# Shaping a nanobody against MntR

The target is MntR from Akkermansiaceae, a member of a family of manganese-sensing transcriptional regulators. The site is almost entirely helical and mixes charged side chains with small hydrophobic patches. The binder is a 113-residue nanobody.

Target sequence: MSTPFTRLSRSAEDYLEAIGHLCRESGKAQVSDVAAMLNVKKPSVTAAVHQLAEEGLITYRRYAPIELTERGKQYADRVIQSHRILQRFLVEIAGLTPERAEIAACSMEHILTFEEIDDMGARLEQQS

Starting nanobody: DVQLQASGGGSVQAGGSLRLSCVASQNSYLILLWGWYRQVPGSQRERVALIYRRRTFYAGSVEGRFTISRDNAKNSIYLQMNNLKPEDSAVYYCRATNLSDYWGQGTQVTVSS

The predicted pose of the binder on its target:
Amino acid sequence: MSTPFTRLSRSAEDYLEAIGHLCRESGKAQVSDVAAMLNVKKPSVTAAVHQLAEEGLITYRRYAPIELTERGKQYADRVIQSHRILQRFLVEIAGLTPERAEIAACSMEHILTFEEIDDMGARLEQQS
Amino acid sequence: DVQLQASGGGSVQAGGSLRLSCVASQNSYLILLWGWYRQVPGSQRERVALIYRRRTFYAGSVEGRFTISRDNAKNSIYLQMNNLKPEDSAVYYCRATNLSDYWGQGTQVTVSS
Repeated sequence: MSTPFTRLSRSAEDYLEAIGHLCRESGKAQVSDVAAMLNVKKPSVTAAVHQLAEEGLITYRRYAPIELTERGKQYADRVIQSHRILQRFLVEIAGLTPERAEIAACSMEHILTFEEIDDMGARLEQQS
Repeated sequence: DVQLQASGGGSVQAGGSLRLSCVASQNSYLILLWGWYRQVPGSQRERVALIYRRRTFYAGSVEGRFTISRDNAKNSIYLQMNNLKPEDSAVYYCRATNLSDYWGQGTQVTVSS
């Protein structure tokens, strides 16, 4: 399905996830919207965006919106899917409230490997 | 496969208030980004208010007047709109997104002078 990814830092993946959500609207994400969604200052977004651009995951030019490359979209989708699997698992299997599951999933998605999370997803589908 | 149903629109005088509701068909806890957009005929839809990771953010034109909230137990989000102005008149749409993009049917808000 997708090319295996070498995991980026937790911070970089959080930025990429937010950008992925914003880009579903128009293919573009504004630095100000990313800053607001992650509750960070614009210089922090700019630093993260430069790192993501170096990894070939986005394209960015100063004062222009952020755009995902094809590989960036695939990676963002992978992180978003991991979050959904963990959220579902924590609520449906572990019995957490949605609020607690959100907090925990945000951490766990960067600690567990993609393979481990996929295995959790497969177990959820078997119980359907 | 989430279905969204928006309601609560209507006509009010400038300075009035309305509360919009958006109900998800199921599993609202899987929605990572959920919020409200609006559209005036002939214009692009614009972002009004969003909830992401338990944080909210607002368009500048509505900040301080509108409040978005989420109640997962009722599979719902709400938009409390206070001090309404004629320029707030629009069709308001509920949107949820993760790996797929889901839109509700619009609800009309009309604010008279």

All structures and binding effects here come from computation, not from experiment. Residues are numbered sequentially along each chain, with no antibody numbering scheme. Each round mutates the reference, meaning the best nanobody so far.

## The CDR2 and CDR1 tyrosines

Round 1 changes Y to F at position 52 in CDR2, where the tyrosine lies against target A18, H21 and M37. In the prediction, this variant seems to bind about as strongly as the reference, which stays. The phenylalanine keeps those partners and adds target E17, while binder L30 leaves target Q87. The hydroxyl appears dispensable.

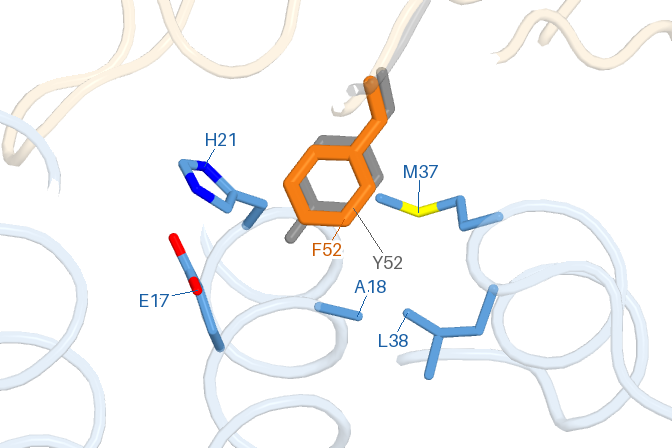
Y to F at position 52, with the old side chain gray, the new one orange, and target E17, A18, H21 and M37 blue. Dashes in these pictures mark polar contacts in a single prediction; only those that persist from model to model count as bonds in the text.

Round 2 changes Y to M at position 29 in CDR1. The tyrosine rests on target V91 and P98, hydrogen-bonds to E92 and makes a backbone hydrogen bond to Q87. After this mutation, predicted affinity is much lower, and the nanobody cannot be placed reliably. A flexible methionine probably cannot replace a flat, hydroxyl-bearing ring here.

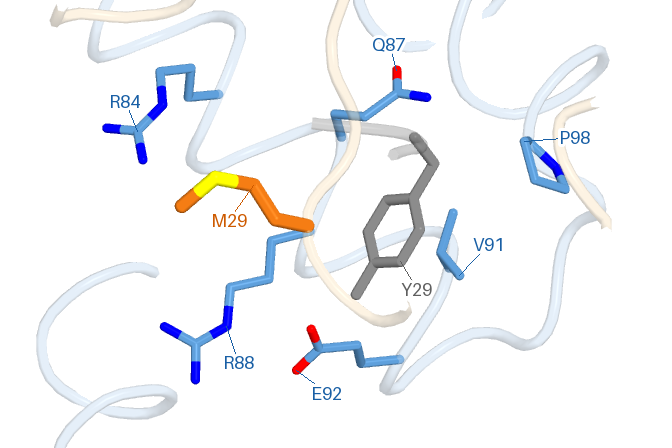
Y to M at position 29, overlaid on the reference pose beside target Q87, V91, E92 and P98.

## Along the target helix bearing R84 and R88

Round 3 combines L to Q at position 30 in CDR1 with N to H at position 98 in CDR3. The leucine leans on target Q87 and R88, and the asparagine has a backbone hydrogen bond to target R24. The variant's modelled engagement likely fades. The glutamine only grazes the helix, the histidine hydrogen-bonds to target R84, and binder L99 loses its hold on target R24, D77 and I80. Lost hydrophobic packing or a displaced CDR3 could be responsible.

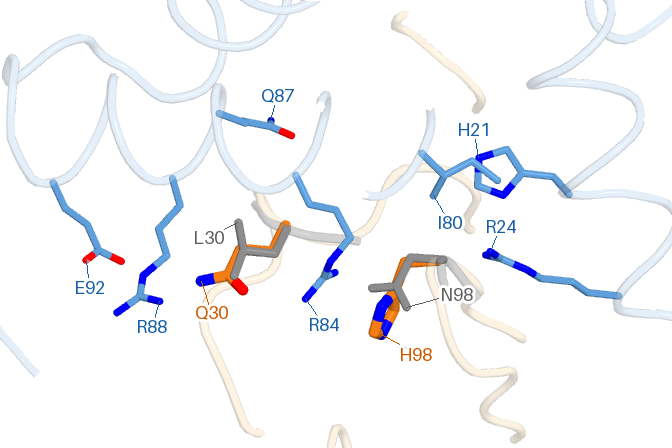
L to Q at position 30 and N to H at position 98, with target R24, R84, Q87 and R88.

Round 4 changes L to Y at position 30, again replacing the leucine on target Q87 and R88. This variant is predicted to bind about as strongly as the reference. The ring lies against target R84 and R88, and arginines are good partners for aromatics. Losses elsewhere, including the salt bridge from binder R95 to target E25, may cancel any benefit.

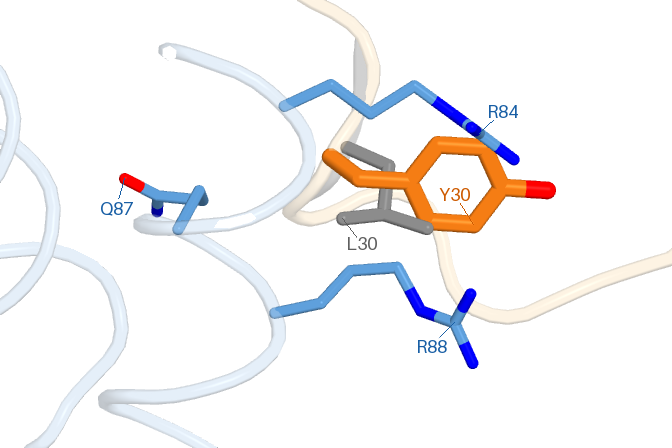
L to Y at position 30, with target R84, Q87 and R88.

Round 5 pairs Y to D at position 29 with N to V at position 98, replacing the ring on target V91 and P98 and the asparagine bonded to target R24. After these mutations, computed affinity is far lower, and no dependable pose emerges. Round 2 makes the missing tyrosine my main suspect, and an aspartate might also repel target E92, but the valine could contribute.

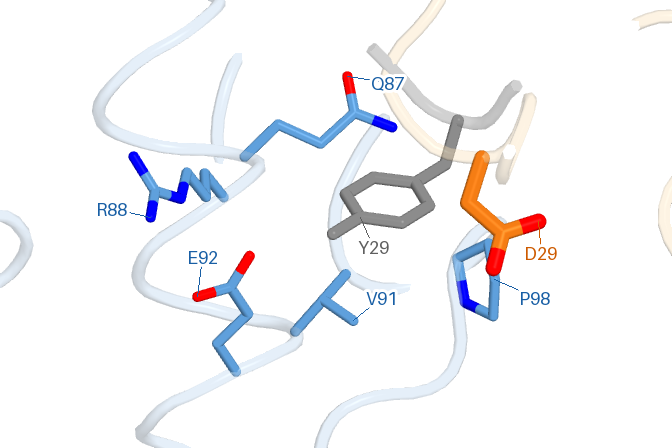
Y to D at position 29, with target Q87, V91, E92 and P98.

## The acidic patch and the CDR3 loop

Round 6 makes R to M at position 53 in CDR2 and S to Y at position 100 in CDR3. The arginine forms salt bridges with target D14, E17 and E109 and touches E102 and C106, while the serine hardly reaches target R24. Predicted engagement likely remains steady. The methionine settles against target H83 and C106 with a backbone hydrogen bond to E102, and the tyrosine stays peripheral. Exposed salt bridges often yield little net energy, so nonpolar packing may be a fair exchange.

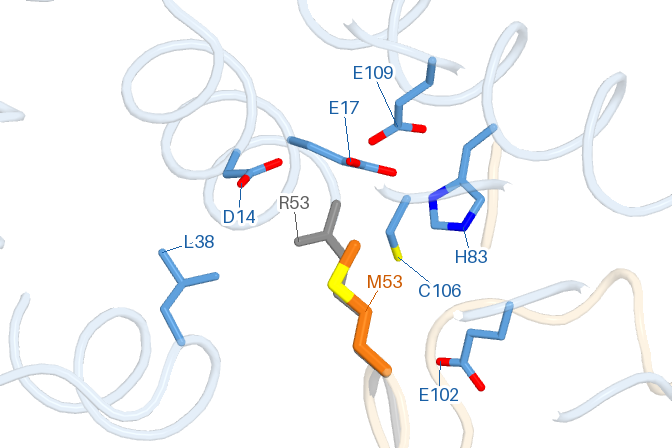
R to M at position 53, with target D14, E17, H83, E102, C106 and E109.

Round 7 changes N to D at position 98, whose backbone bonds to target R24. The modelled variant seems to bind about as well as the reference, which is still the starting design. The aspartate forms a salt bridge with target R84 in place of that bond, apparently an even trade.

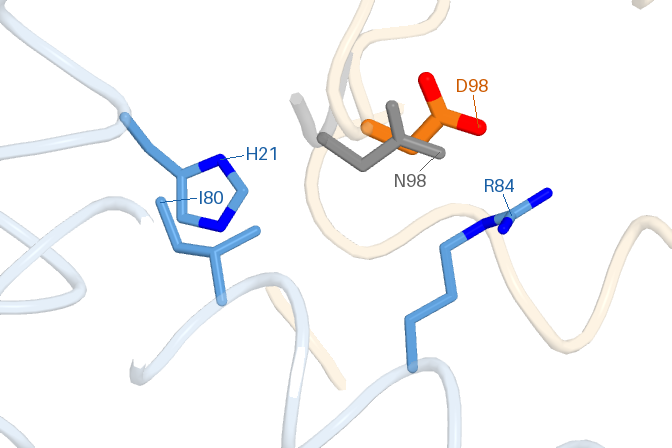
N to D at position 98, with target H21, I80 and R84.

Round 8 changes T to I at position 97 in CDR3, where the threonine only brushes target H21 and R24. After this mutation, predicted affinity is much higher, and the variant becomes the reference. The isoleucine packs against target R24 and E25. Binder L99 now also packs against that arginine, and binder R95 exchanges its salt bridge with target E25 for a hydrogen bond to that residue's backbone. The larger, nonpolar side chain probably fills a gap over the aliphatic stems of these charged residues.

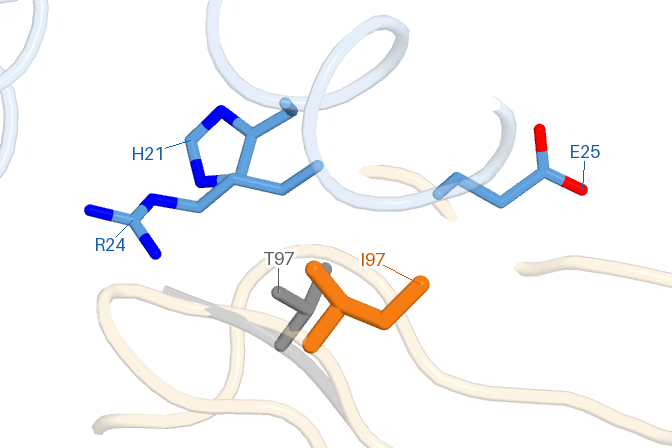
T to I at position 97, with target H21, R24 and E25.

## Around target M37 and across to R88

Round 9 brings R to Q at position 55 and F to L at position 57, both in CDR2. The arginine touches target N39, and the phenylalanine covers target A36 and M37. The variant's computed engagement likely intensifies, so both mutations join I97 in the reference. The glutamine contacts target M37 as well as N39, and the leucine shifts to target D33. Smaller side chains may fit this edge better, though neither mutation can be credited alone.

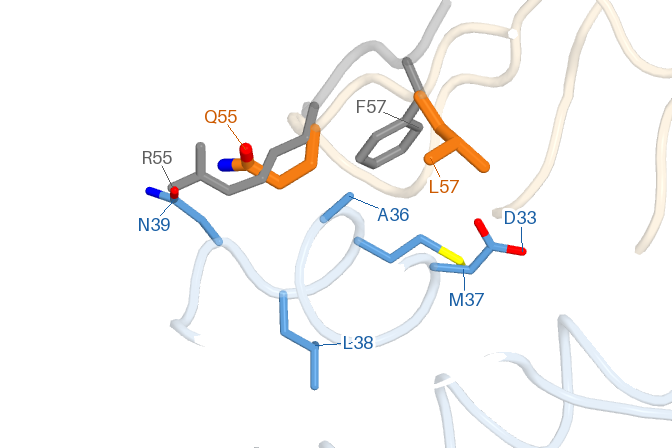
R to Q at position 55 and F to L at position 57, with target D33, A36, M37 and N39.

Round 10 changes L to F at position 30, where the leucine now touches target R84, Q87 and R88. The variant is expected to bind about as strongly as the reference and is not kept. The ring has the same partners, and gains elsewhere, such as a hydrogen bond from binder Y29 to target E92, make no clear difference. Leucine apparently supplies enough nonpolar surface already.

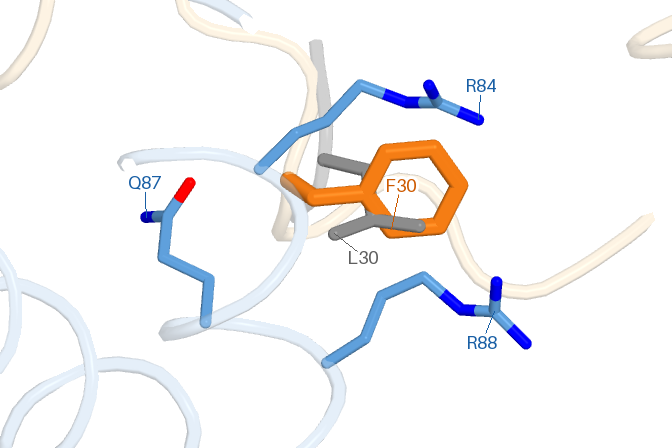
L to F at position 30, with target R84, Q87 and R88.

Round 11 changes Y to S at position 52, replacing the ring on target A18, H21 and M37. After this mutation, modelled affinity is far lower. The serine scarcely reaches target M37, while binder L32 and R53 lose contact with target H83 and C106, respectively. Since phenylalanine is tolerated, the likely cause is the hollow left by the ring.

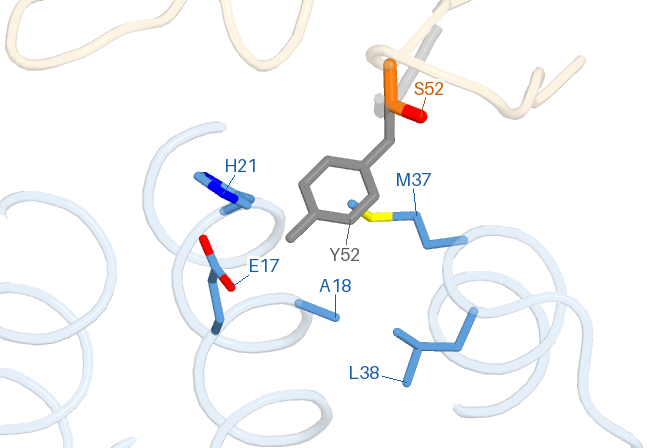
Y to S at position 52, with target A18, H21 and M37.

Round 12 changes L to I at position 57, where the leucine sits against target D33. Predicted engagement likely holds steady, and the leucine stays. The isoleucine reaches target A36 and M37 as well, which suggests that extra packing at this edge is worth little.

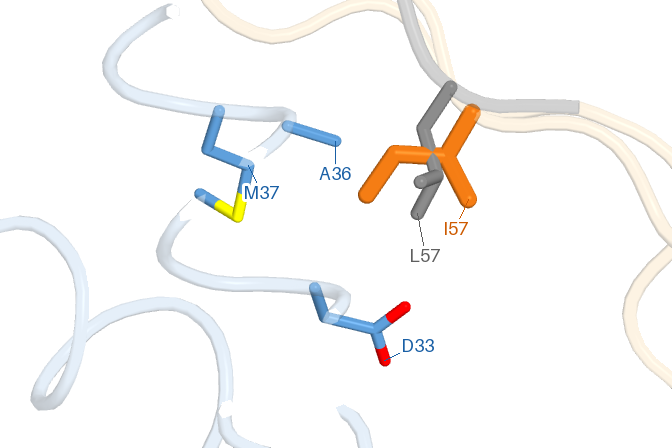
L to I at position 57, with target D33, A36 and M37.

## Along the target helix bearing H21 and E25

Round 13 makes R to S at position 95 and N to F at position 98, both in CDR3. The arginine lies along target E25 and bonds to its backbone, while the asparagine in this reference only skims target H21, R24 and R84. In the prediction, the variant seems to bind less strongly than the reference. The serine makes no lasting contact, the phenylalanine meets target R84, and binder L99 loses its backbone bond to target R24. As in round 3, a ring at position 98 may displace the loop, but losing the arginine could matter as much.

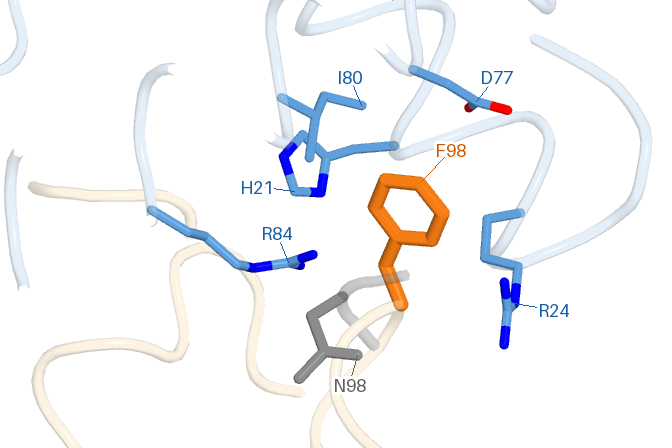
N to F at position 98, with target H21, R24, I80 and R84.

Round 14 combines Y to H at position 52 with L to S at position 99. The tyrosine covers target A18, H21 and M37. The leucine touches target R24, I80 and Q81 and has a backbone bond to R24. After both mutations, computed affinity is about the same, and the reference stands. The histidine keeps target H21 and M37, consistent with a ring being what matters there. The serine has no stable contact, so either the leucine contributes less than its contacts suggest or the histidine compensates.

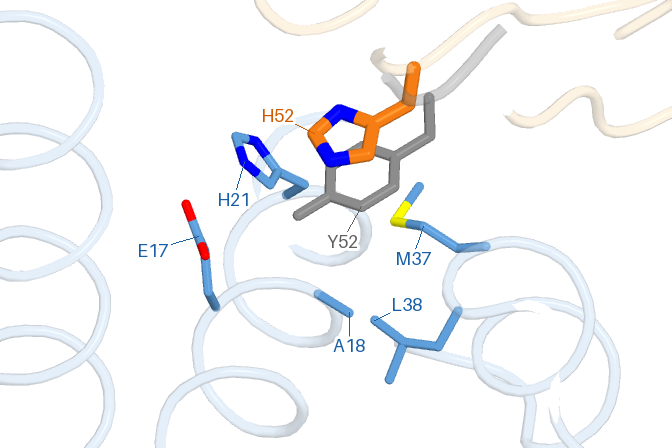
Y to H at position 52, with target A18, H21 and M37.

## The CDR2 edge

Round 15 changes L to Q at position 57, replacing the leucine on target D33. The variant's predicted engagement likely strengthens, and it becomes the reference. Yet the glutamine only grazes target D33, A36 and M37, and binder R53 stops packing against target E102 and C106. The contacts do not explain the gain, though a polar residue may suit a partly exposed position.

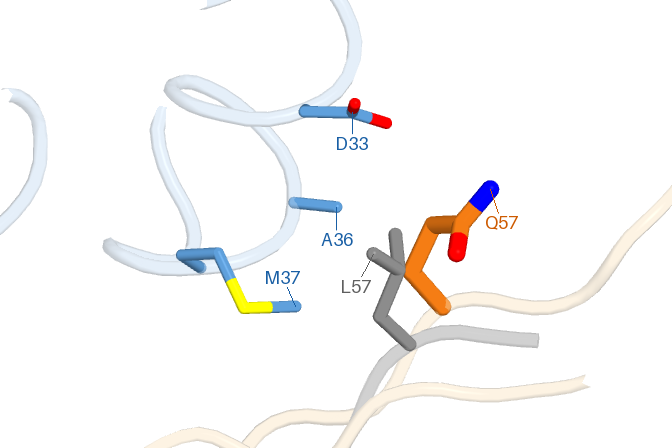
L to Q at position 57, with target D33, A36 and M37.

Round 16 changes Q to T at position 55, where the glutamine touches target M37 and N39. The modelled variant seems to bind about as strongly as the reference, so the glutamine stays. The threonine rests on target M37 and hydrogen-bonds to its backbone, perhaps making up for the lost contact with target N39.

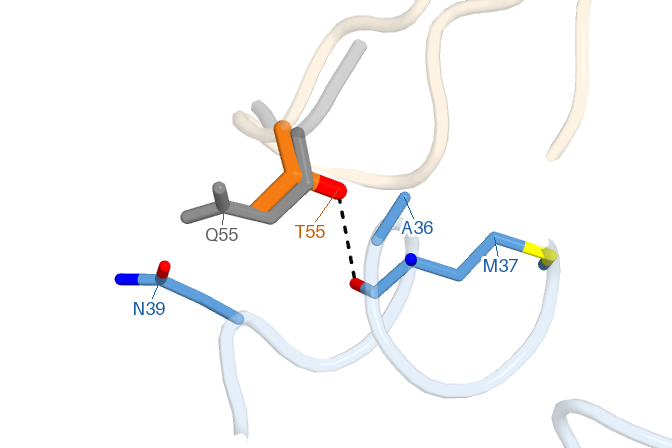
Q to T at position 55, with target A36, M37 and N39.

## The interface as a whole

The best design is the round 15 variant, carrying R to Q at position 55, F to Q at position 57 and T to I at position 97. It is predicted to bind far better than the starting nanobody, and its interface is modelled with confidence.

Best design: DVQLQASGGGSVQAGGSLRLSCVASQNSYLILLWGWYRQVPGSQRERVALIYRRQTQYAGSVEGRFTISRDNAKNSIYLQMNNLKPEDSAVYYCRAINLSDYWGQGTQVTVSS

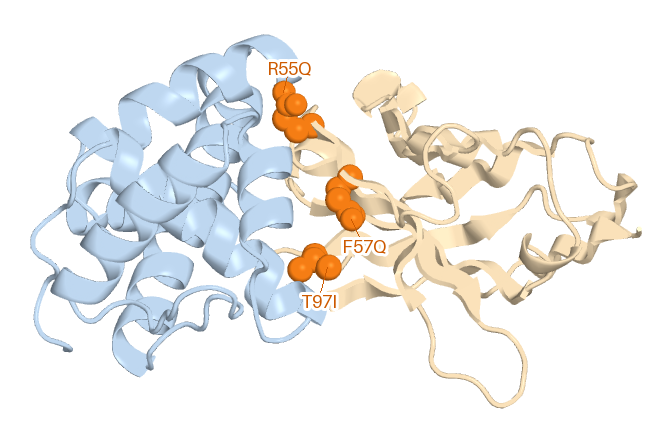
The whole complex, with MntR pale blue, the nanobody pale orange and the mutated side chains as orange spheres.

The predictions favor a binder with two aromatic anchors: tyrosine at position 29 against target V91 and P98, and a ring at position 52 over target H21 and M37. They also favor isoleucine at position 97 against target R24 and E25, the clearest single gain. Binder position 30 accepts leucine, phenylalanine or tyrosine. At the CDR2 edge, glutamine or threonine serves at position 55, and glutamine fares best at position 57.

Binder L32, L33, Y37, R47 and L50 also line the interface around target H21, E25 and D33, but remain untested. Binder R53 and L99 look replaceable, though only on the evidence of paired mutations. The predictions argue most strongly against removing either aromatic anchor. More tentatively, because these mutations came in pairs, they disfavor glutamine at position 30, serine at position 95 and bulky rings at position 98.